The target was the transcriptional regulator LacI/GalR-like sensor domain-containing protein from Paracoccaceae.

Its sequence: MSQSYATDYTFDAGRAEMQRLLAAHPAEAYFCGDDLLAVGALSAIQDTGLTVPGDIGLIGLNDMEMSRWQNIGLTTIRQPVAAMIEAAIDLVVATIETPDRPPETRLFPCQVIERETLRRL

The starting minibinder: MKLKDMTREEAVEEILKFLIERVKSAEPVIDDDGEVKVRLDLNEYFDDLMEAMEWTGSKDELKDLLKEIKEGYFGWDN

The two are predicted to dock like this:
Amino acid sequence: MSQSYATDYTFDAGRAEMQRLLAAHPAEAYFCGDDLLAVGALSAIQDTGLTVPGDIGLIGLNDMEMSRWQNIGLTTIRQPVAAMIEAAIDLVVATIETPDRPPETRLFPCQVIERETLRRL
Amino acid sequence: MKLKDMTREEAVEEILKFLIERVKSAEPVIDDDGEVKVRLDLNEYFDDLMEAMEWTGSKDELKDLLKEIKEGYFGWDN
Repeated sequence: MSQSYATDYTFDAGRAEMQRLLAAHPAEAYFCGDDLLAVGALSAIQDTGLTVPGDIGLIGLNDMEMSRWQNIGLTTIRQPVAAMIEAAIDLVVATIETPDRPPETRLFPCQVIERETLRRL
Repeated sequence: MKLKDMTREEAVEEILKFLIERVKSAEPVIDDDGEVKVRLDLNEYFDDLMEAMEWTGSKDELKDLLKEIKEGYFGWDN
């Protein structure tokens, strides 16, 4: 899965980046770091006559409201934001209280919200 | 961003906003079992918070603000 960066998290930025990628050798699927970028990318792909997910797959991030719209149907990833923030607070407080504590990394499960923009595996 | 020029309520809101934005920008990974997960690096969050907020207050004051955020948004589960 290829990742692409835009200069900001807007529809126009995602559209412009995908237009650039389409002018070269596009991948079969892209992870977009925000649902707005993914919707912009979707627009660019469809303007060329290619299909999503048939020709190019798209997956976004954060399950924004527009990803549920019937005409968009964006496959995306939902993060457990509340749990992650609570853990981050606890860990920062623990670091203040115990500055010598060893580094800690935690993994949180995400939900892939399957919709229409990525082929099912 | 200068927290010394804010009320306590404004500081709480800005810290929470930073945490939300930082968490949502995290990149997902696929673990050895094929499950999609997101990684939190504790040291990165502490350093990023101190830098982004240009924190000049005491660590005890920051700790109190963080606990207030936790209680205000997550503390009703007793």

All the structures and binding effects described here were predicted by computation, and none was measured.

The first mutant was V23->S/L62->E. In the starting binder, our initial reference, V23 in helix 1 lay against target V81, M84 and I85, and L62 in helix 3 touched target I96. Modelled in complex with the target, this variant was seemingly no different as a binder. S23 lost I85 and E62 hardly reached I96, so those greasy contacts were probably dispensable. Neither change was kept.

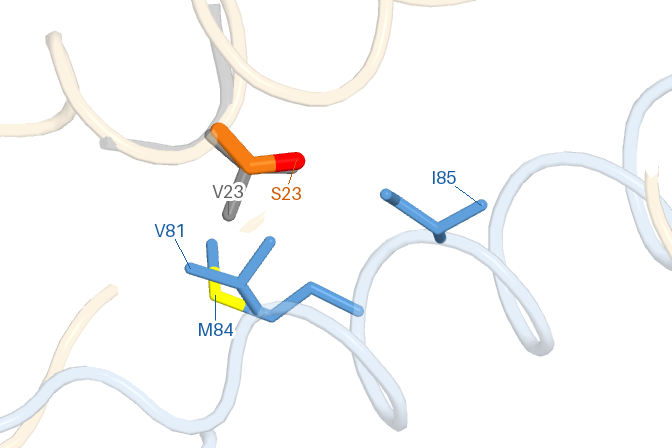
V23->S beside target V81, M84 and I85, with the old side chain gray, the new one orange and target residues blue. The close-ups each come from a single predicted structure, whose polar contacts are dashed; the text goes by what most predictions agree on, which may be fewer bonds.

Next came V38->S, in strand 2. The valine touched target M84, F108 and C110, and paired its backbone with F108. As long as V38->S was included, the binder was predicted to outbind the reference. Serine kept the pairing and M84, gave up the other packing, and hydrogen-bonded to target Q79. Its smaller size or the new bond might have helped. This became the reference.

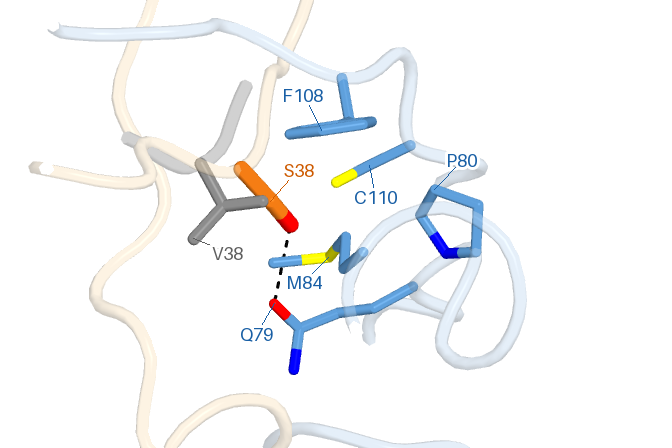
V38->S among target Q79, M84, F108 and C110.

P28->Y/L40->Y replaced a loop proline that touched target F31, L61 and I77, and a strand 2 leucine that touched target M84, A88 and F108. The pair was predicted to weaken binding greatly, and was dropped. Y28 retained only F31, Y40 hydrogen-bonded to the M84 backbone, and binder K24 lost its backbone bonds to target N62 and Q79. One or both rings were probably too bulky, displacing nearby backbone.

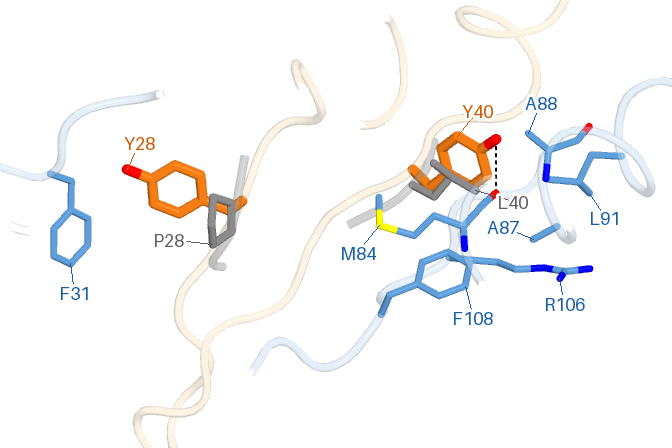
P28->Y/L40->Y with target F31, M84, A88 and F108.

S38->A/K59->M changed the serine bonded to target Q79 and a helix 3 lysine resting on target I96. With these changes, the binder was expected to grip the target about the same. A38 touched Q79 and M84 without the side-chain bond, and M59 still met I96. That suggested small size mattered more than the hydroxyl at position 38. The reference kept its serine.

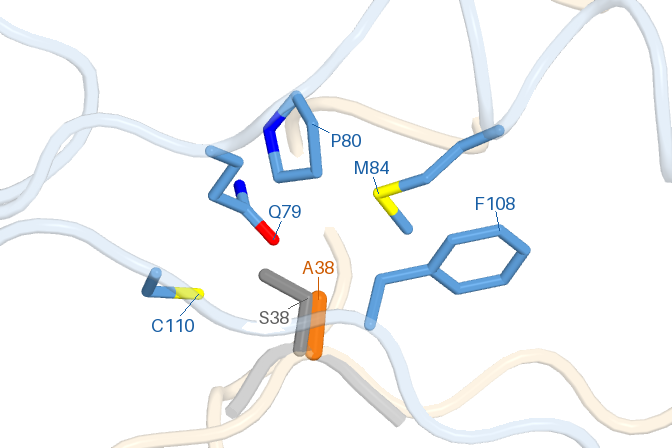
S38->A near target Q79, M84 and F108.

L40->V shortened the strand residue lying against target M84, A88 and F108. The modelled variant seemed to bind no differently, and the reference stood. Valine lost A88 but held the other two, along with the backbone bond to target R106. A smaller hydrophobic side chain apparently sufficed.

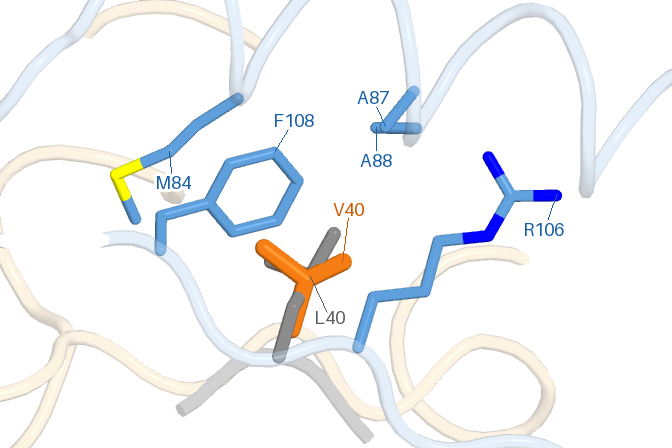
L40->V with target M84, A88, R106 and F108.

K59->H/K70->E altered helix 3, where K59 touched target I96, and K70 lay along target E86 and I89 and formed a salt bridge with D90. With both included, the binder was predicted to track the reference closely, and neither was adopted. H59 kept I96, while E70 kept I89 but put its negative charge near both target acids. Surrounding water may have softened the repulsion.

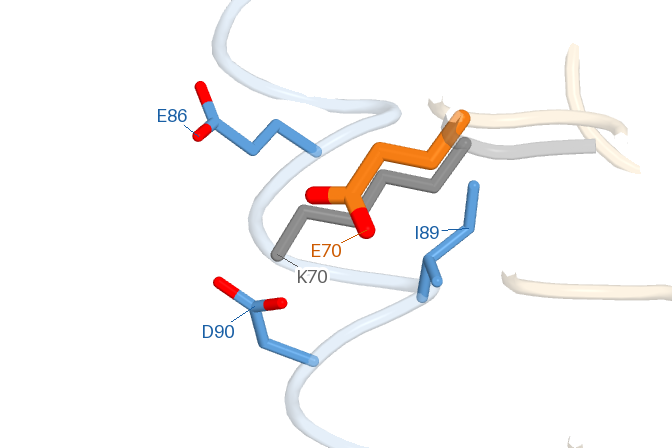
K70->E beside target E86, I89 and D90.

In I20->L/F46->H, the helix 1 isoleucine had touched target I85, and the helix 2 phenylalanine had covered target V92, T95 and I96. The changes left computed binding essentially unchanged and were set aside. L20 still met I85, and H46 retained V92 and T95, so both presumably preserved enough of the packing.

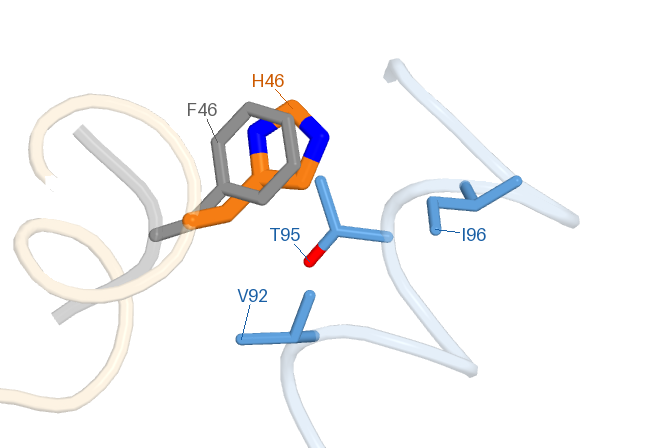
F46->H facing target V92, T95 and I96.

L40->V/L42->A combined the earlier shortening beside target M84, A88 and F108 with a change in the following loop, where L42 touched target L91, E104 and R106. With this pair, the binder was predicted to grip the target better. V40 held all three partners, while A42 kept only L91 and its backbone bond to E104. Since L40->V alone had been neutral, the gain seemed to need the alanine, perhaps because less bulk let the loop settle. Both changes entered the reference.

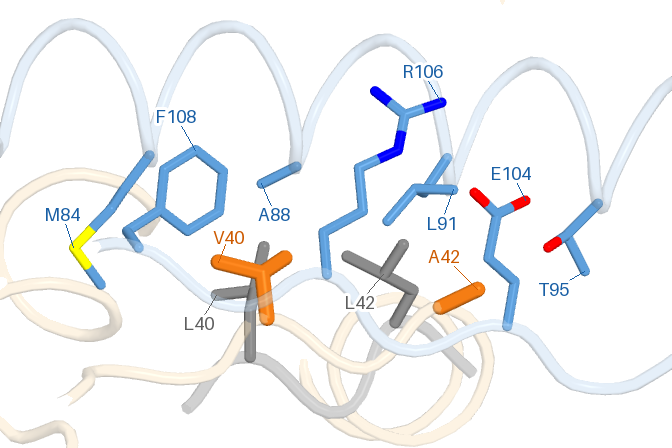
L40->V/L42->A with target M84, A88, L91, E104 and F108.

E21->F/S25->H took us to helix 1, where E21 had no lasting target contact and S25 touched target Y9. Modelled in the complex, this variant was seemingly a stronger binder. F21 lay against target Y5 and Y9, and H25 touched Y9 while hydrogen-bonding to target D34. Aromatic packing and the polar bond could both have contributed, and the two changes went forward together.

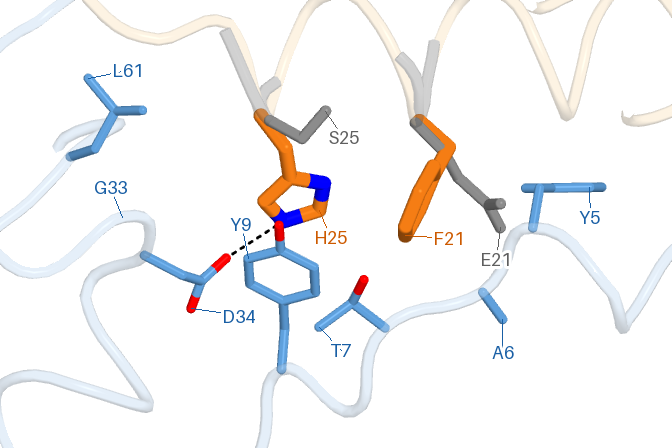
E21->F/S25->H near target Y5, Y9 and D34.

Then came K24->M/K37->V. K24, in helix 1, touched target N62 and made backbone bonds to it and Q79, while K37, in strand 2, lay across target L107, F108 and P109. Carrying both changes, the binder was expected to stay level with the reference, which remained in place. M24 exchanged the Q79 bond for contact with target V81, and V37 kept only F108. Neither positive charge appeared essential.

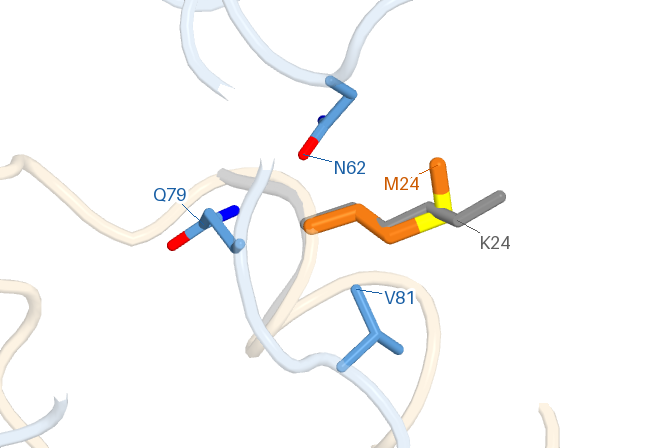
K24->M with target N62, Q79 and V81.

K24->M/K59->L paired that same change beside target N62 and Q79 with one at a lysine that now only grazed target I96. It was predicted to leave binding much as it was, and was not retained. M24 again swapped Q79 for target V81, possibly an even trade, and L59 remained at the fringe of the interface.

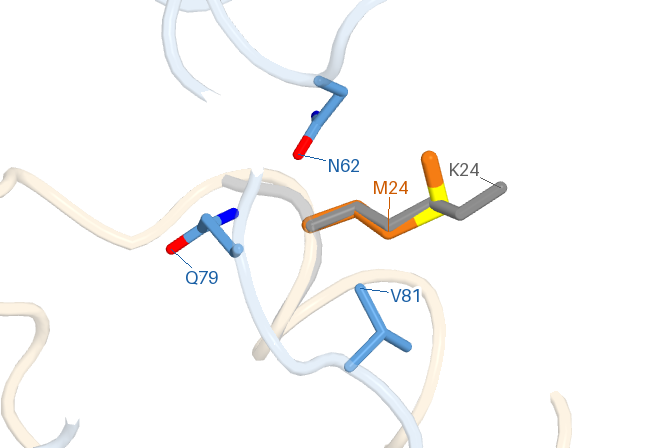
K24->M in this pairing, beside target N62, Q79 and V81.

A42->L/K70->E restored leucine where alanine met target L91 and E104, and reversed the charge that paired with target D90. With these changes, the modelled binder gripped the target worse, so both were discarded. L42 added packing against target R101 and E104, E70 again faced two acids, and binder V23 and V36 lost contacts elsewhere. Because K70->E had been tolerated earlier, bulk at position 42 was the likelier cause, though repulsion may have contributed.

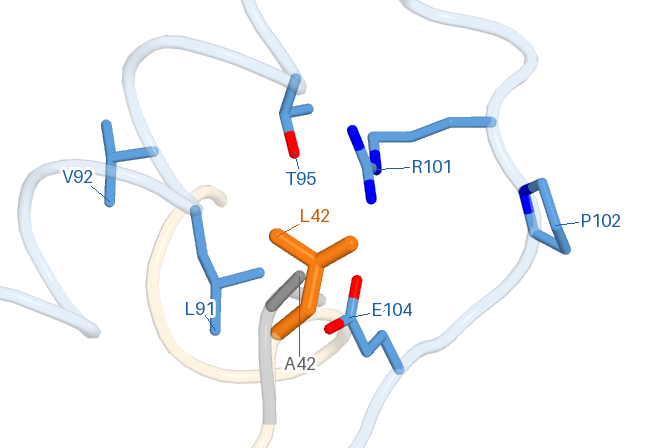
A42->L among target L91, R101 and E104.

N43->Q lengthened a loop residue that only brushed target T95 and P103. In the modelled complex, the variant seemed neither stronger nor weaker. Q43 still only skimmed T95, so the longer amide apparently found no useful partner. The asparagine stayed.

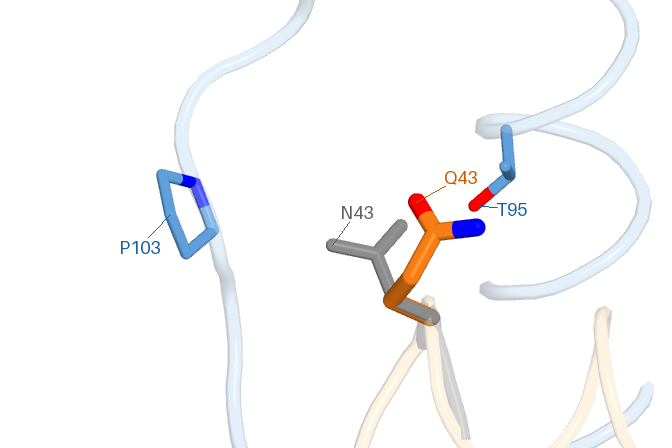
N43->Q near target T95 and P103.

K37->V/R39->V changed two strand 2 residues, the lysine over target L107, F108 and P109 and the arginine over target T105 and L107. As long as both valines were present, predicted binding tracked the reference closely, and they were not taken up. V37 kept just F108, and V39 kept both partners. This strand probably relied more on backbone pairing than on long, charged side chains.

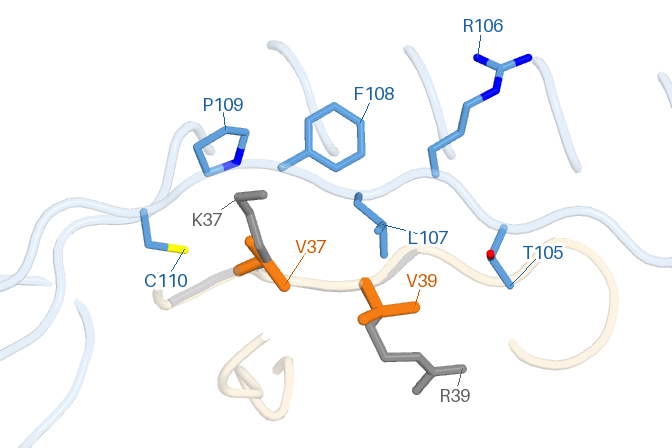
K37->V/R39->V along target T105, L107, F108 and P109.

K37->A/F46->L trimmed that same lysine and replaced the ring covering target V92, T95 and I96. The combination left expected binding about unchanged, and the reference held. A37 scarcely reached the target strand, while L46 retained V92 and I96. An aromatic ring seemed unnecessary at position 46, although opposing effects could have cancelled.

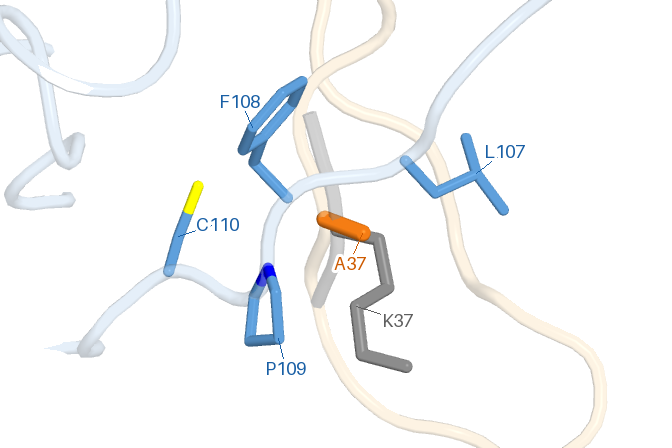
K37->A beside target L107, F108, P109 and C110.

A26->P altered a loop residue in faint contact with target L61, Q79 and M84. With proline, the binder was computed to grip about as well as before. P26 settled against Q79, but binder V23 lost target Q79 and V81, and binder P28 lost L61. The gains and losses may have balanced, and alanine remained.

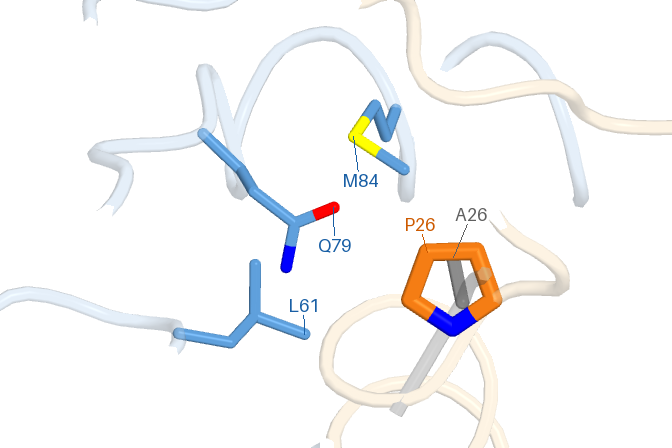
A26->P with target L61, Q79 and M84.

H25->R/F74->L replaced the histidine that touched target Y9 and bonded to D34, and a helix 3 ring resting on target A82 and I85. Modelled with the target, this variant appeared comparable to the reference and went no further. R25 kept Y9 but lost D34, and L74 shifted to target E86. The D34 bond was therefore probably not indispensable.

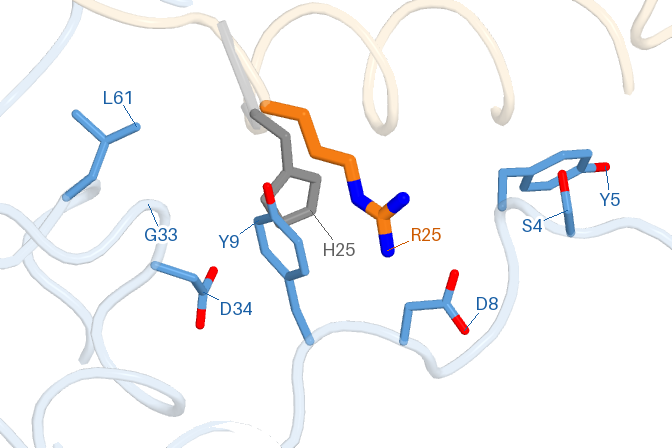
H25->R near target Y5, Y9 and D34.

In F18->L/I69->V, the helix 1 phenylalanine had touched target Y5, and the helix 3 isoleucine target I89. With both changes included, the binder was predicted to keep pace with the reference, and neither was kept. L18 had no stable contact, and V69 barely reached I89. Both original contacts seemed secondary, perhaps because other binder residues also covered Y5 and I89.

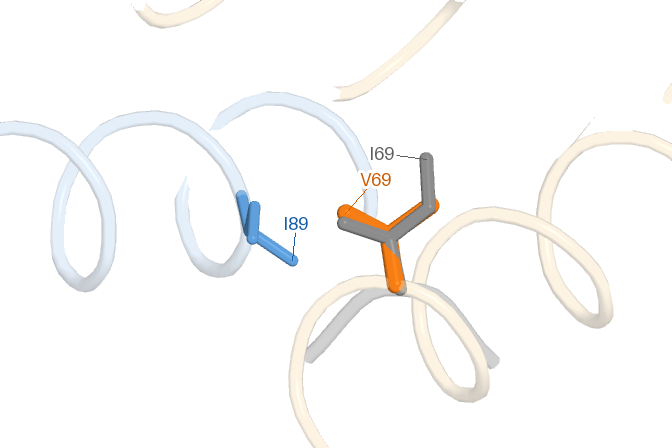
I69->V beside target I89.

F46->L/A52->L changed helix 2, where F46 covered target V92, T95 and I96, and A52 just brushed target M1. The pair was predicted to strengthen binding, and became the reference. L46 held V92 and I96, and L52 made no persistent target contact. Elsewhere, packing was both gained and lost, with binder L19 reaching target I85 and binder V36 leaving target I77. The contacts did not explain the gain, and neither change had been tested alone.

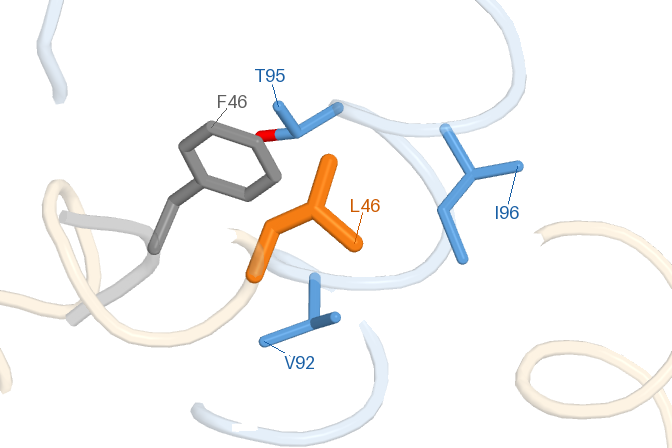
F46->L facing target V92, T95 and I96.

That mutant was the best design overall, carrying E21->F/S25->H/V38->S/L40->V/L42->A/F46->L/A52->L. It was predicted to bind far better than the start, with a confidently modelled interface.

Its sequence: MKLKDMTREEAVEEILKFLIFRVKHAEPVIDDDGEVKSRVDANEYLDDLMELMEWTGSKDELKDLLKEIKEGYFGWDN

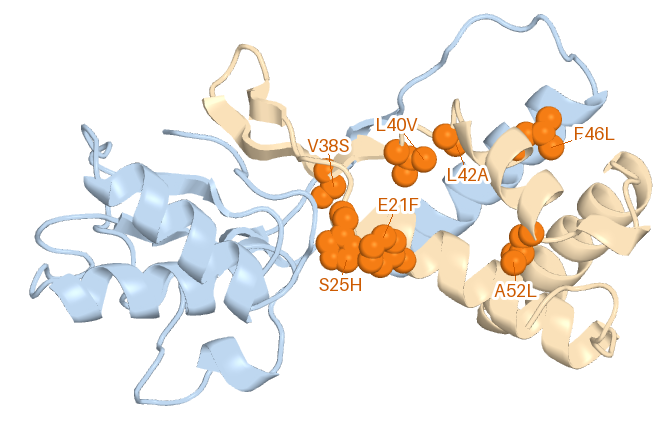
The final complex, with the target pale blue, the binder pale orange and side chains that differ from the start as orange spheres.

So what did this target want? The predictions favored a hydrophobic face against the target helix from V81 to I96, supplied by binder L19, I20, V23, Y45, L46, L66, I69 and F74, several of which tolerated substitution. Beside it, binder positions 38 and 40 paired their backbones with target F108 and R106. Binder K63, K67 and K70 formed salt bridges to target E97 and D90, although the D90 bridge appeared expendable in one background.

Along the binder's strand and loop, the predictions favored compact side chains: serine or alanine at 38, a modest hydrophobic residue such as valine at 40, and alanine at 42. They favored larger ones near target Y9 and D34, with phenylalanine at 21 and histidine at 25 as a pair, and also, for unclear reasons, leucines together at 46 and 52. The combinations to avoid were tyrosines at 28 and 40, above all, and leucine at 42 with glutamate at 70.